# Mutations in a minibinder against an Actinomycetes winged helix DNA-binding protein

The target is a winged helix DNA-binding protein from Actinomycetes, possibly a single domain of it.

Target sequence: MSQERDPLTTELAHLVHQVADRLRAEFRRAAGRLELPVTQAALLARLEEPTPMRALAEVLSCDASHVTGIVDGLERRGLVERRAAPKDRRVKLVALTDEGRRRRAELAEIHRSYTASVFALPEEERRALRELLGRVAAGLDAAR

Starting minibinder sequence: SARARYLSYLERKAQRLIRRIEASGSSSRKARYLYWEAKIVLRRIQRLKASPSGAGDAAAFLRLYGLLVQLEDILDDEDDALFRRFLRRRRR

All structures and binding effects described here are predicted by computation, not measured in the laboratory.

## Step 1: K13W/Y65Q

The predictions place K13W/Y65Q far below the template, meaning the best design so far, here the starting sequence. In the template, K13 in the binder's first helix forms a salt bridge with target D21. Y65, in the third helix, packs against target H17 and D21 and hydrogen-bonds to the latter. The mutations remove a positive charge and an aromatic ring from this patch, and the variant has no reliable pose. Neither is kept.

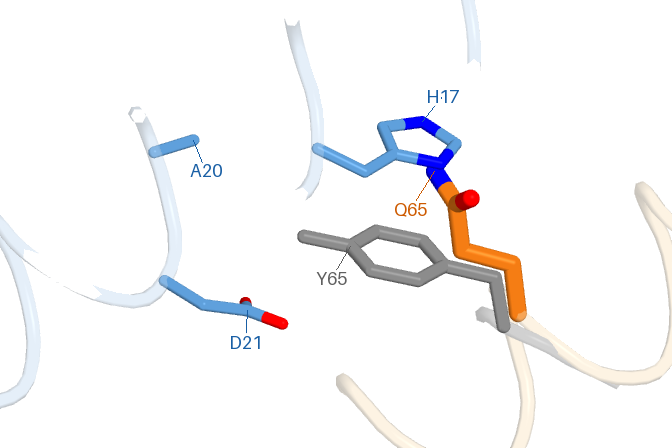
Y65Q near target H17, A20 and D21, with the variant laid onto the template's pose and the old side chain in gray, the new in orange and target residues in blue. Throughout, dashed lines are the polar contacts of just the one model drawn; the text counts only contacts that most of the models share.

## Step 2: K13W

Predicted binding for K13W alone is much weaker than for the template. No dependable pose emerges, and the mutation is discarded. Although binder K13 lies near the like-charged target R24, its salt bridge with target D21 probably outweighs that repulsion; tryptophan may also be too bulky here. This mutation could account for step 1 by itself, leaving the effect of Y65Q unknown.

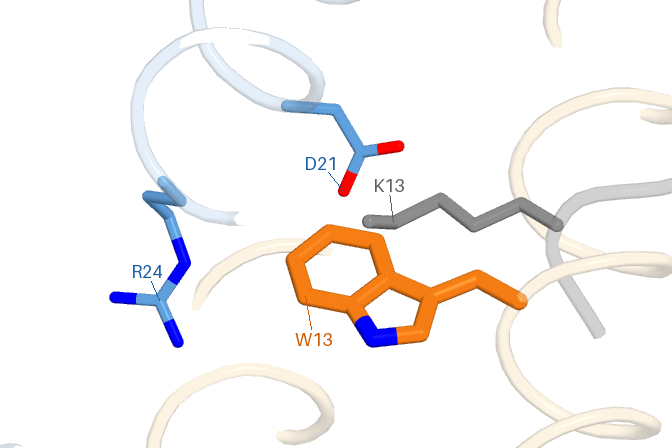
K13W beside target D21 and R24.

## Step 3: A81L

Applied to the template, A81L is predicted to be about binding-neutral. In the binder's fourth helix, A81 rests against target H66, and leucine extends that packing to target G69. Elsewhere, binder Y9 loses its hydrogen bond to the backbone of target H17. There appears to be room for a larger side chain, but hydrophobic bulk brings no net gain, and alanine stays.

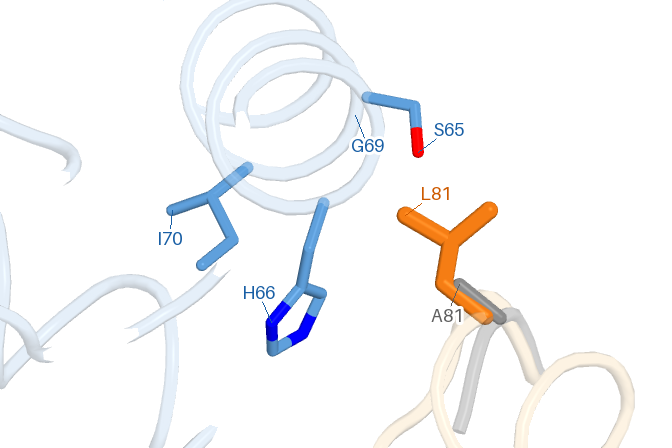
A81L with target S65, H66, G69 and I70.

## Step 4: S1T/S53G

S1T/S53G is likely a wash for predicted binding. Both binder serines lie in loops that only graze the target's N-terminus, S1 at E4 and S53 at S2 and Q3. T1 makes no lasting contact, G53 still brushes target S2, and binder R3 stops packing against target E4. These peripheral contacts seem to matter little, and the template is unchanged.

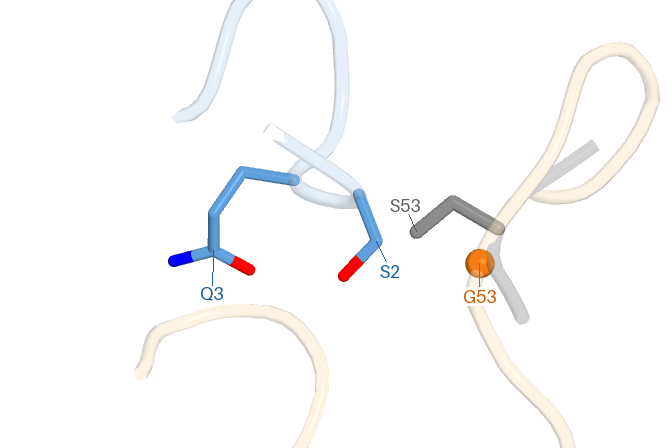
S53G near target S2 and Q3.

## Step 5: Y65S

The computed ranking puts Y65S far below the template. Serine is too short to reproduce the packing of binder Y65 against target H17 and D21, or its hydrogen bond to D21, and the complex can no longer be modelled with confidence. This single mutation shows that position 65 matters, plausibly because its large ring fills space against the target helix. Tyrosine is retained.

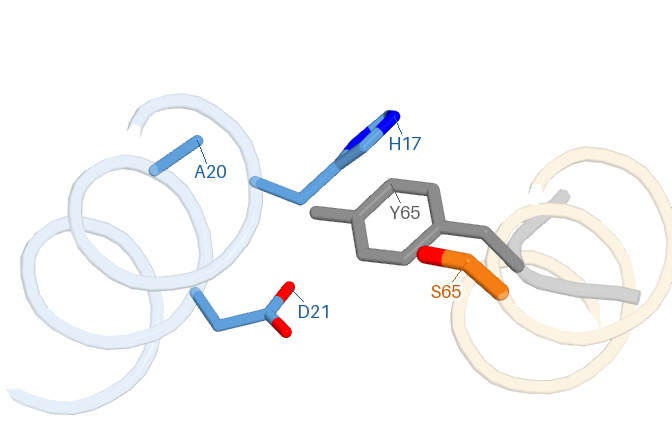
Y65S facing target H17, A20 and D21.

## Step 6: R20W/D76M

Binding of the R20W/D76M variant is predicted to be weaker than for the template. Binder R20 packs against target R28 despite their like charges, while binder D76 packs against target V38. Relieving that repulsion and offering the valine a hydrophobic partner might seem helpful, but the variant's pose is uncertain. The original contacts do not explain the decline or show which mutation causes it. Both are dropped.

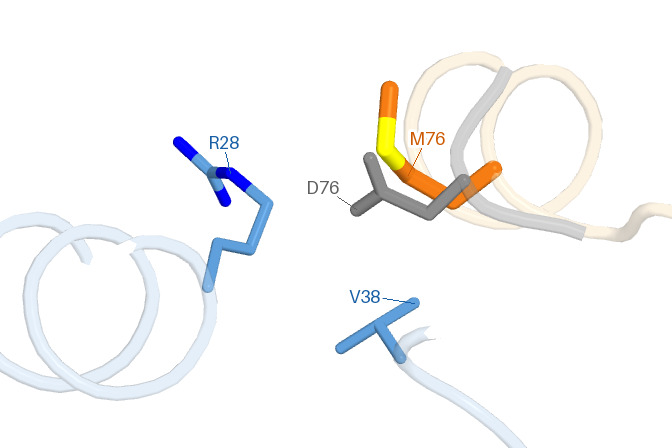
D76M near target R28 and V38.

## Step 7: R5L/Y6N

Introduced into the template, R5L/Y6N strongly disfavors binding in the predictions. In the binder's first helix, R5 forms a salt bridge with target E11, and Y6 packs against target T10 and H14 while hydrogen-bonding to H17. Leucine has no charge, and asparagine covers far less surface than tyrosine. Either loss could explain why no reliable pose remains, and the pair is rejected.

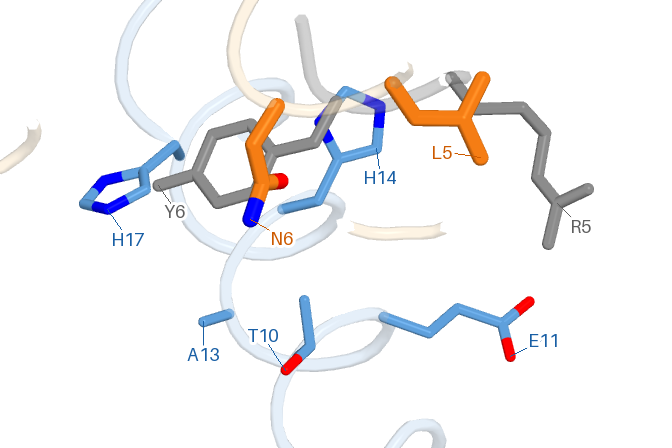
R5L and Y6N with target T10, E11, A13, H14 and H17.

## Step 8: R20Y/Y65H

R20Y/Y65H is likely a setback for predicted binding. Tyrosine replaces the binder arginine lying against target R28, and a smaller, more polar ring replaces the tyrosine on target H17 and D21. The resulting pose is uncertain. Histidine may cover the patch less well, but an aromatic residue at position 20 also featured in step 6, so either mutation could be responsible. Neither is carried forward.

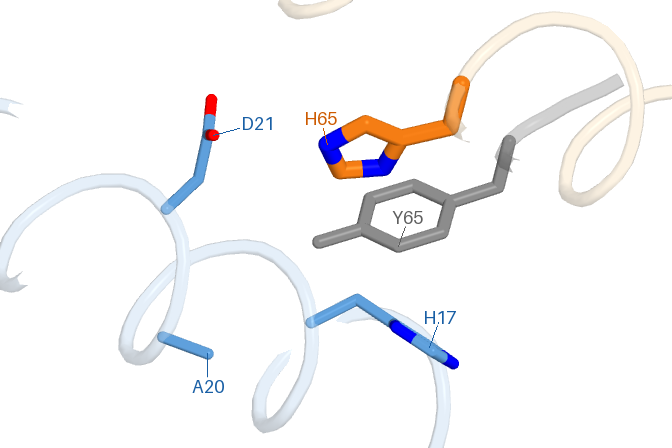
Y65H facing target H17, A20 and D21.

## Step 9: D79E

The predictions rank D79E below the template. D79, in the loop before the binder's fourth helix, makes only glancing contact with target G69 and I70. Glutamate keeps the charge and adds just one methylene group, yet the variant cannot be placed confidently. The contacts offer no explanation, though aspartate may help shape the loop. D79 stays.

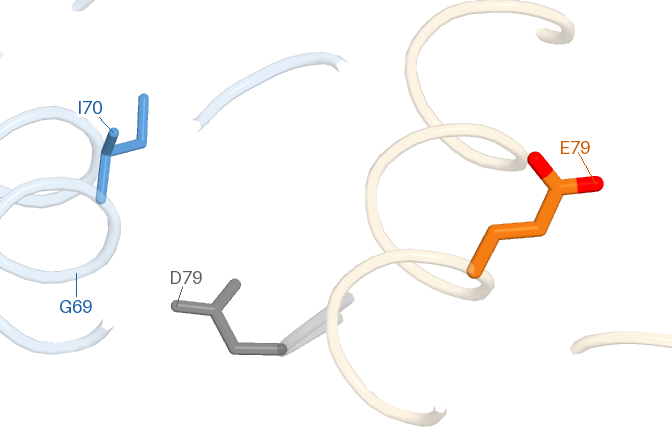
D79E near target G69 and I70, with the variant laid onto the template's pose.

## Step 10: D77Y

Predicted binding for D77Y is roughly level with the template. D77, in the same binder loop, lightly touches target T39 and H66, whereas tyrosine packs against T39. Meanwhile, binder R3 loses its packing and backbone hydrogen bond with target E4, and binder Y9 loses its bond to the backbone of target H17. The gain and losses may cancel, and the mutation is not adopted.

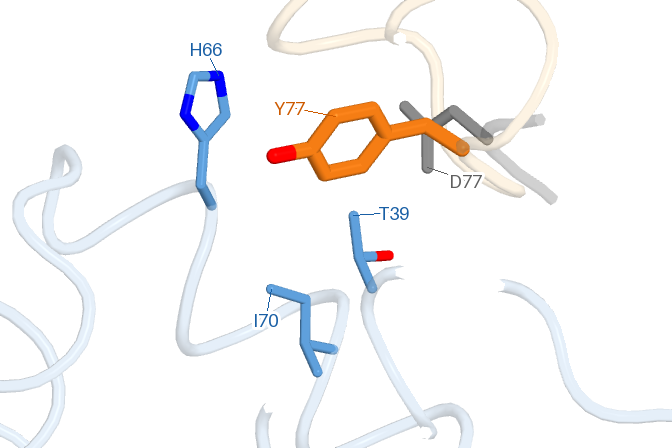
D77Y with target T39, H66 and I70.

## Step 11: A55Y/Y65K

Applied to the template, A55Y/Y65K is predicted to disfavor binding strongly. Binder A55 is a loop residue just within reach of target R5, while binder Y65 lies against target H17 and D21. Lysine could in principle pair with that aspartate, but no trustworthy pose results. Loss of the ring is a plausible cause, as in step 5, although the added bulk at position 55 may contribute. The template stands.

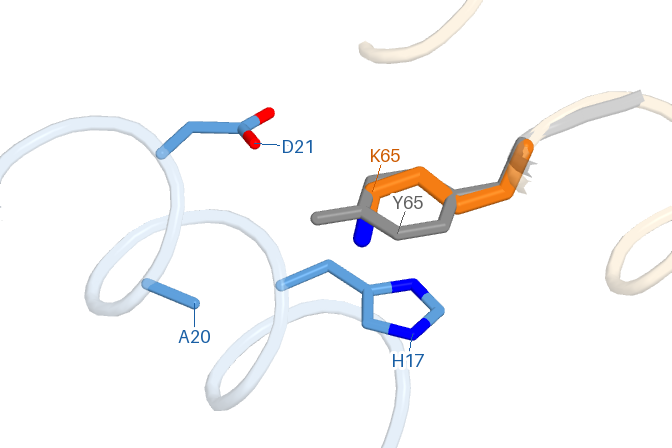
Y65K near target H17, A20 and D21, with the variant laid onto the template's pose.

## Step 12: A2R

A2R is likely a setback for modelled binding. Binder A2 fits against target T10 and E11; arginine keeps only the packing with E11 and forms no salt bridge to it. Binder R16 gains a salt bridge with target D21, but binder R3 loses its contacts with target E4, and binder Y9 no longer packs on target H14. The long side chain may disturb the seating of the first helix, and alanine is retained.

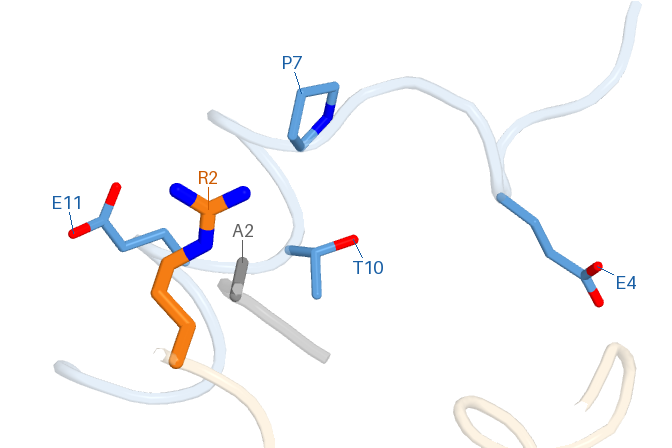
A2R among target E4, P7, T10 and E11.

## Step 13: Y9F/R85H

The computed ranking places Y9F/R85H above the template. In the binder's first helix, F9 preserves the tyrosine's packing against target H14, H17, Q18 and D21, while giving up hydrogen bonds to D21 and the H17 backbone. In the fourth helix, H85 hydrogen-bonds to target D63 where arginine formed a salt bridge.

Contacts also shift elsewhere. Binder R16 gains a salt bridge with target D21, binder E72 and D76 both pair with target R28, and binder Y65 loses contact with D21. The new charge pairs may underlie the gain, though neither mutation can be credited separately. Both enter the template.

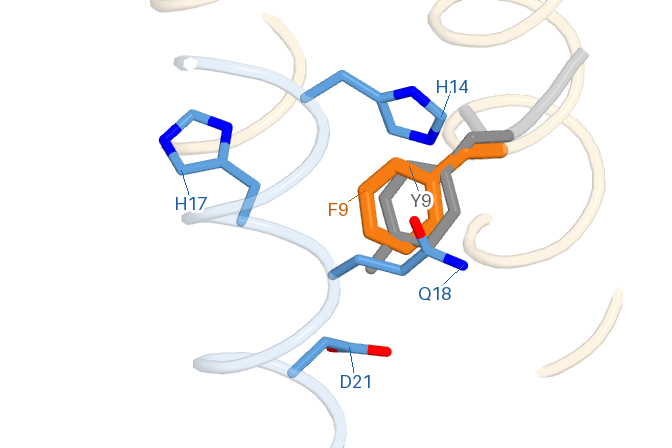
Y9F against target H14, H17, Q18 and D21.

## Step 14: A58L

Predicted binding for A58L is stronger than for the new template. A58, in the binder's third helix, has no persistent target contact, while leucine reaches far enough to brush target T9, T10 and A13. It may fill a gap at the edge of the interface or steady the binder's own helices, since such light contacts hardly settle the cause. A58L is carried forward.

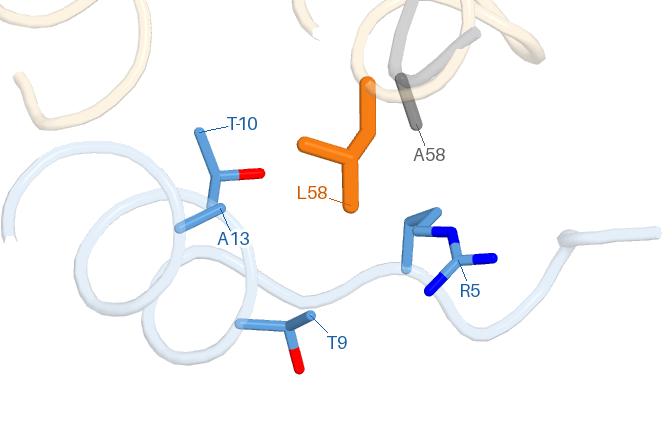
A58L near target R5, T9, T10 and A13.

## Step 15: Y6N/D77A

Introduced into this template, Y6N/D77A strongly disfavors predicted binding. Binder Y6 now packs against target A13 and H14 and hydrogen-bonds to H17, while binder D77 packs against and hydrogen-bonds to target H66. Both side chains shrink, and no reliable pose is found. Y6N also appears in the steep decline of step 7, which suggests that the tyrosine matters, although it is never mutated alone. The pair is discarded.

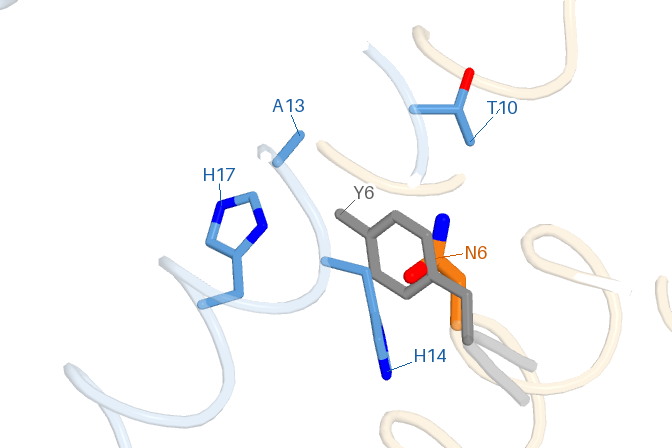
Y6N with target T10, A13, H14 and H17.

## Step 16: A50R/A81Y

A50R/A81Y is likely an improvement in predicted binding. Position 50, in the binder's second helix, has no lasting target contact as either residue. Binder A81 packs only against target H66, whereas Y81 packs against H66 and D63 and hydrogen-bonds to D63 and S65. Elsewhere, binder A2 loses its packing on target T10, and binder E78 loses a salt bridge with target R76.

A ring bearing a hydroxyl plausibly suits this polar patch better than the leucine of step 3, although a contribution from A50R cannot be excluded. Both mutations join the template.

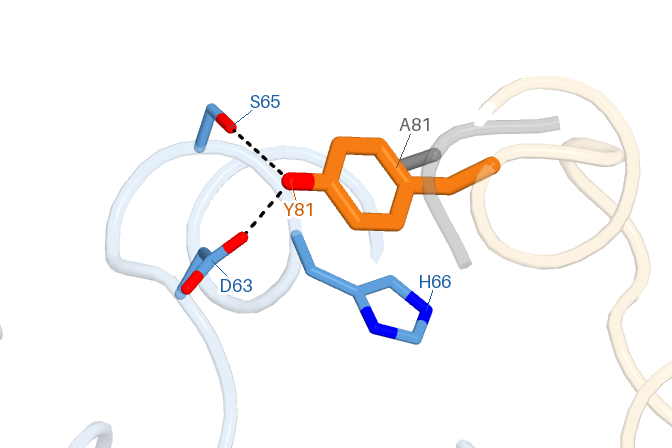
A81Y against target D63, S65 and H66.

## Step 17: Y65F

The predictions place Y65F about level with the template. Binder Y65, which lost its hydrogen bond to target D21 in step 13, now packs only against target H17, and phenylalanine does the same. Together with step 5, this suggests that the ring is what matters and that the hydroxyl is dispensable in this template. With no gain, Y65 stays.

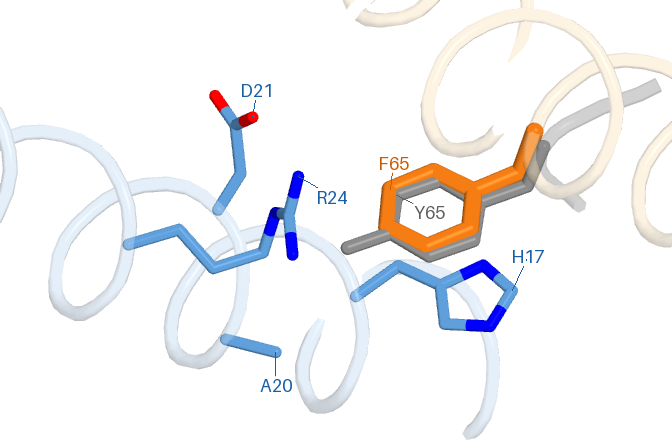
Y65F with target H17, A20, D21 and R24.

## Final design

The best design overall is the template from step 16, carrying Y9F/A50R/A58L/A81Y/R85H. Its predicted binding is far better than that of the starting design, and its interface is modelled with confidence.

Final sequence: SARARYLSFLERKAQRLIRRIEASGSSSRKARYLYWEAKIVLRRIQRLKRSPSGAGDLAAFLRLYGLLVQLEDILDDEDDYLFRHFLRRRRR

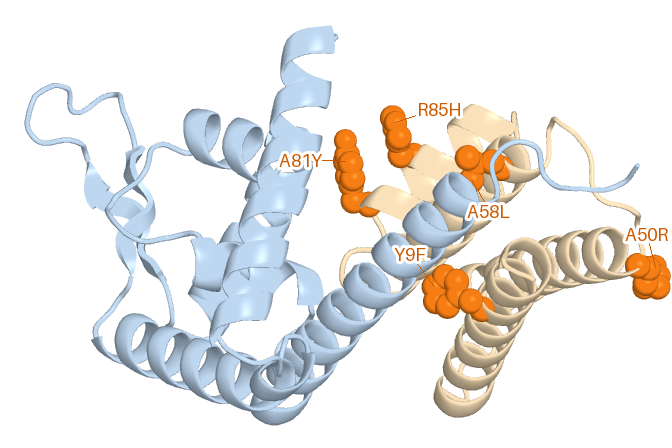
The final complex, with the target in pale blue, the binder in pale orange and side chains that differ from the start as orange spheres.

## What the target wants from a binder

The predictions favor aromatic rings along the target helix running through A13, H14, H17, Q18 and D21, supplied by binder Y6, F9 and Y65. Position 65 accepts tyrosine or phenylalanine, and position 9 needs no hydroxyl, at least alongside H85. Nearby, a small residue is preferred at binder position 2, and leucine over alanine at 58.

Complementary charges surround the rings in the modelled complex. Binder R5 pairs with target E11, and binder K13 and R16 with target D21. Binder E72, D73 and D76 face target R24 and R28, while binder E78 reaches target Q40 and R77. Of these, K13 has the most direct support. At target D63, S65 and H66, the favored design offers packing combined with hydrogen bonds, from binder Y81 and D77, with L82 also resting on H66.

The predictions argue against tryptophan at binder position 13, serine at 65, arginine at 2 and glutamate at 79. Asparagine at 6, aromatic residues at 20, and glutamine, histidine or lysine at 65 are also suspect, though seen only in double mutants. Extra bulk alone, as in A81L or D77Y, brings no predicted benefit.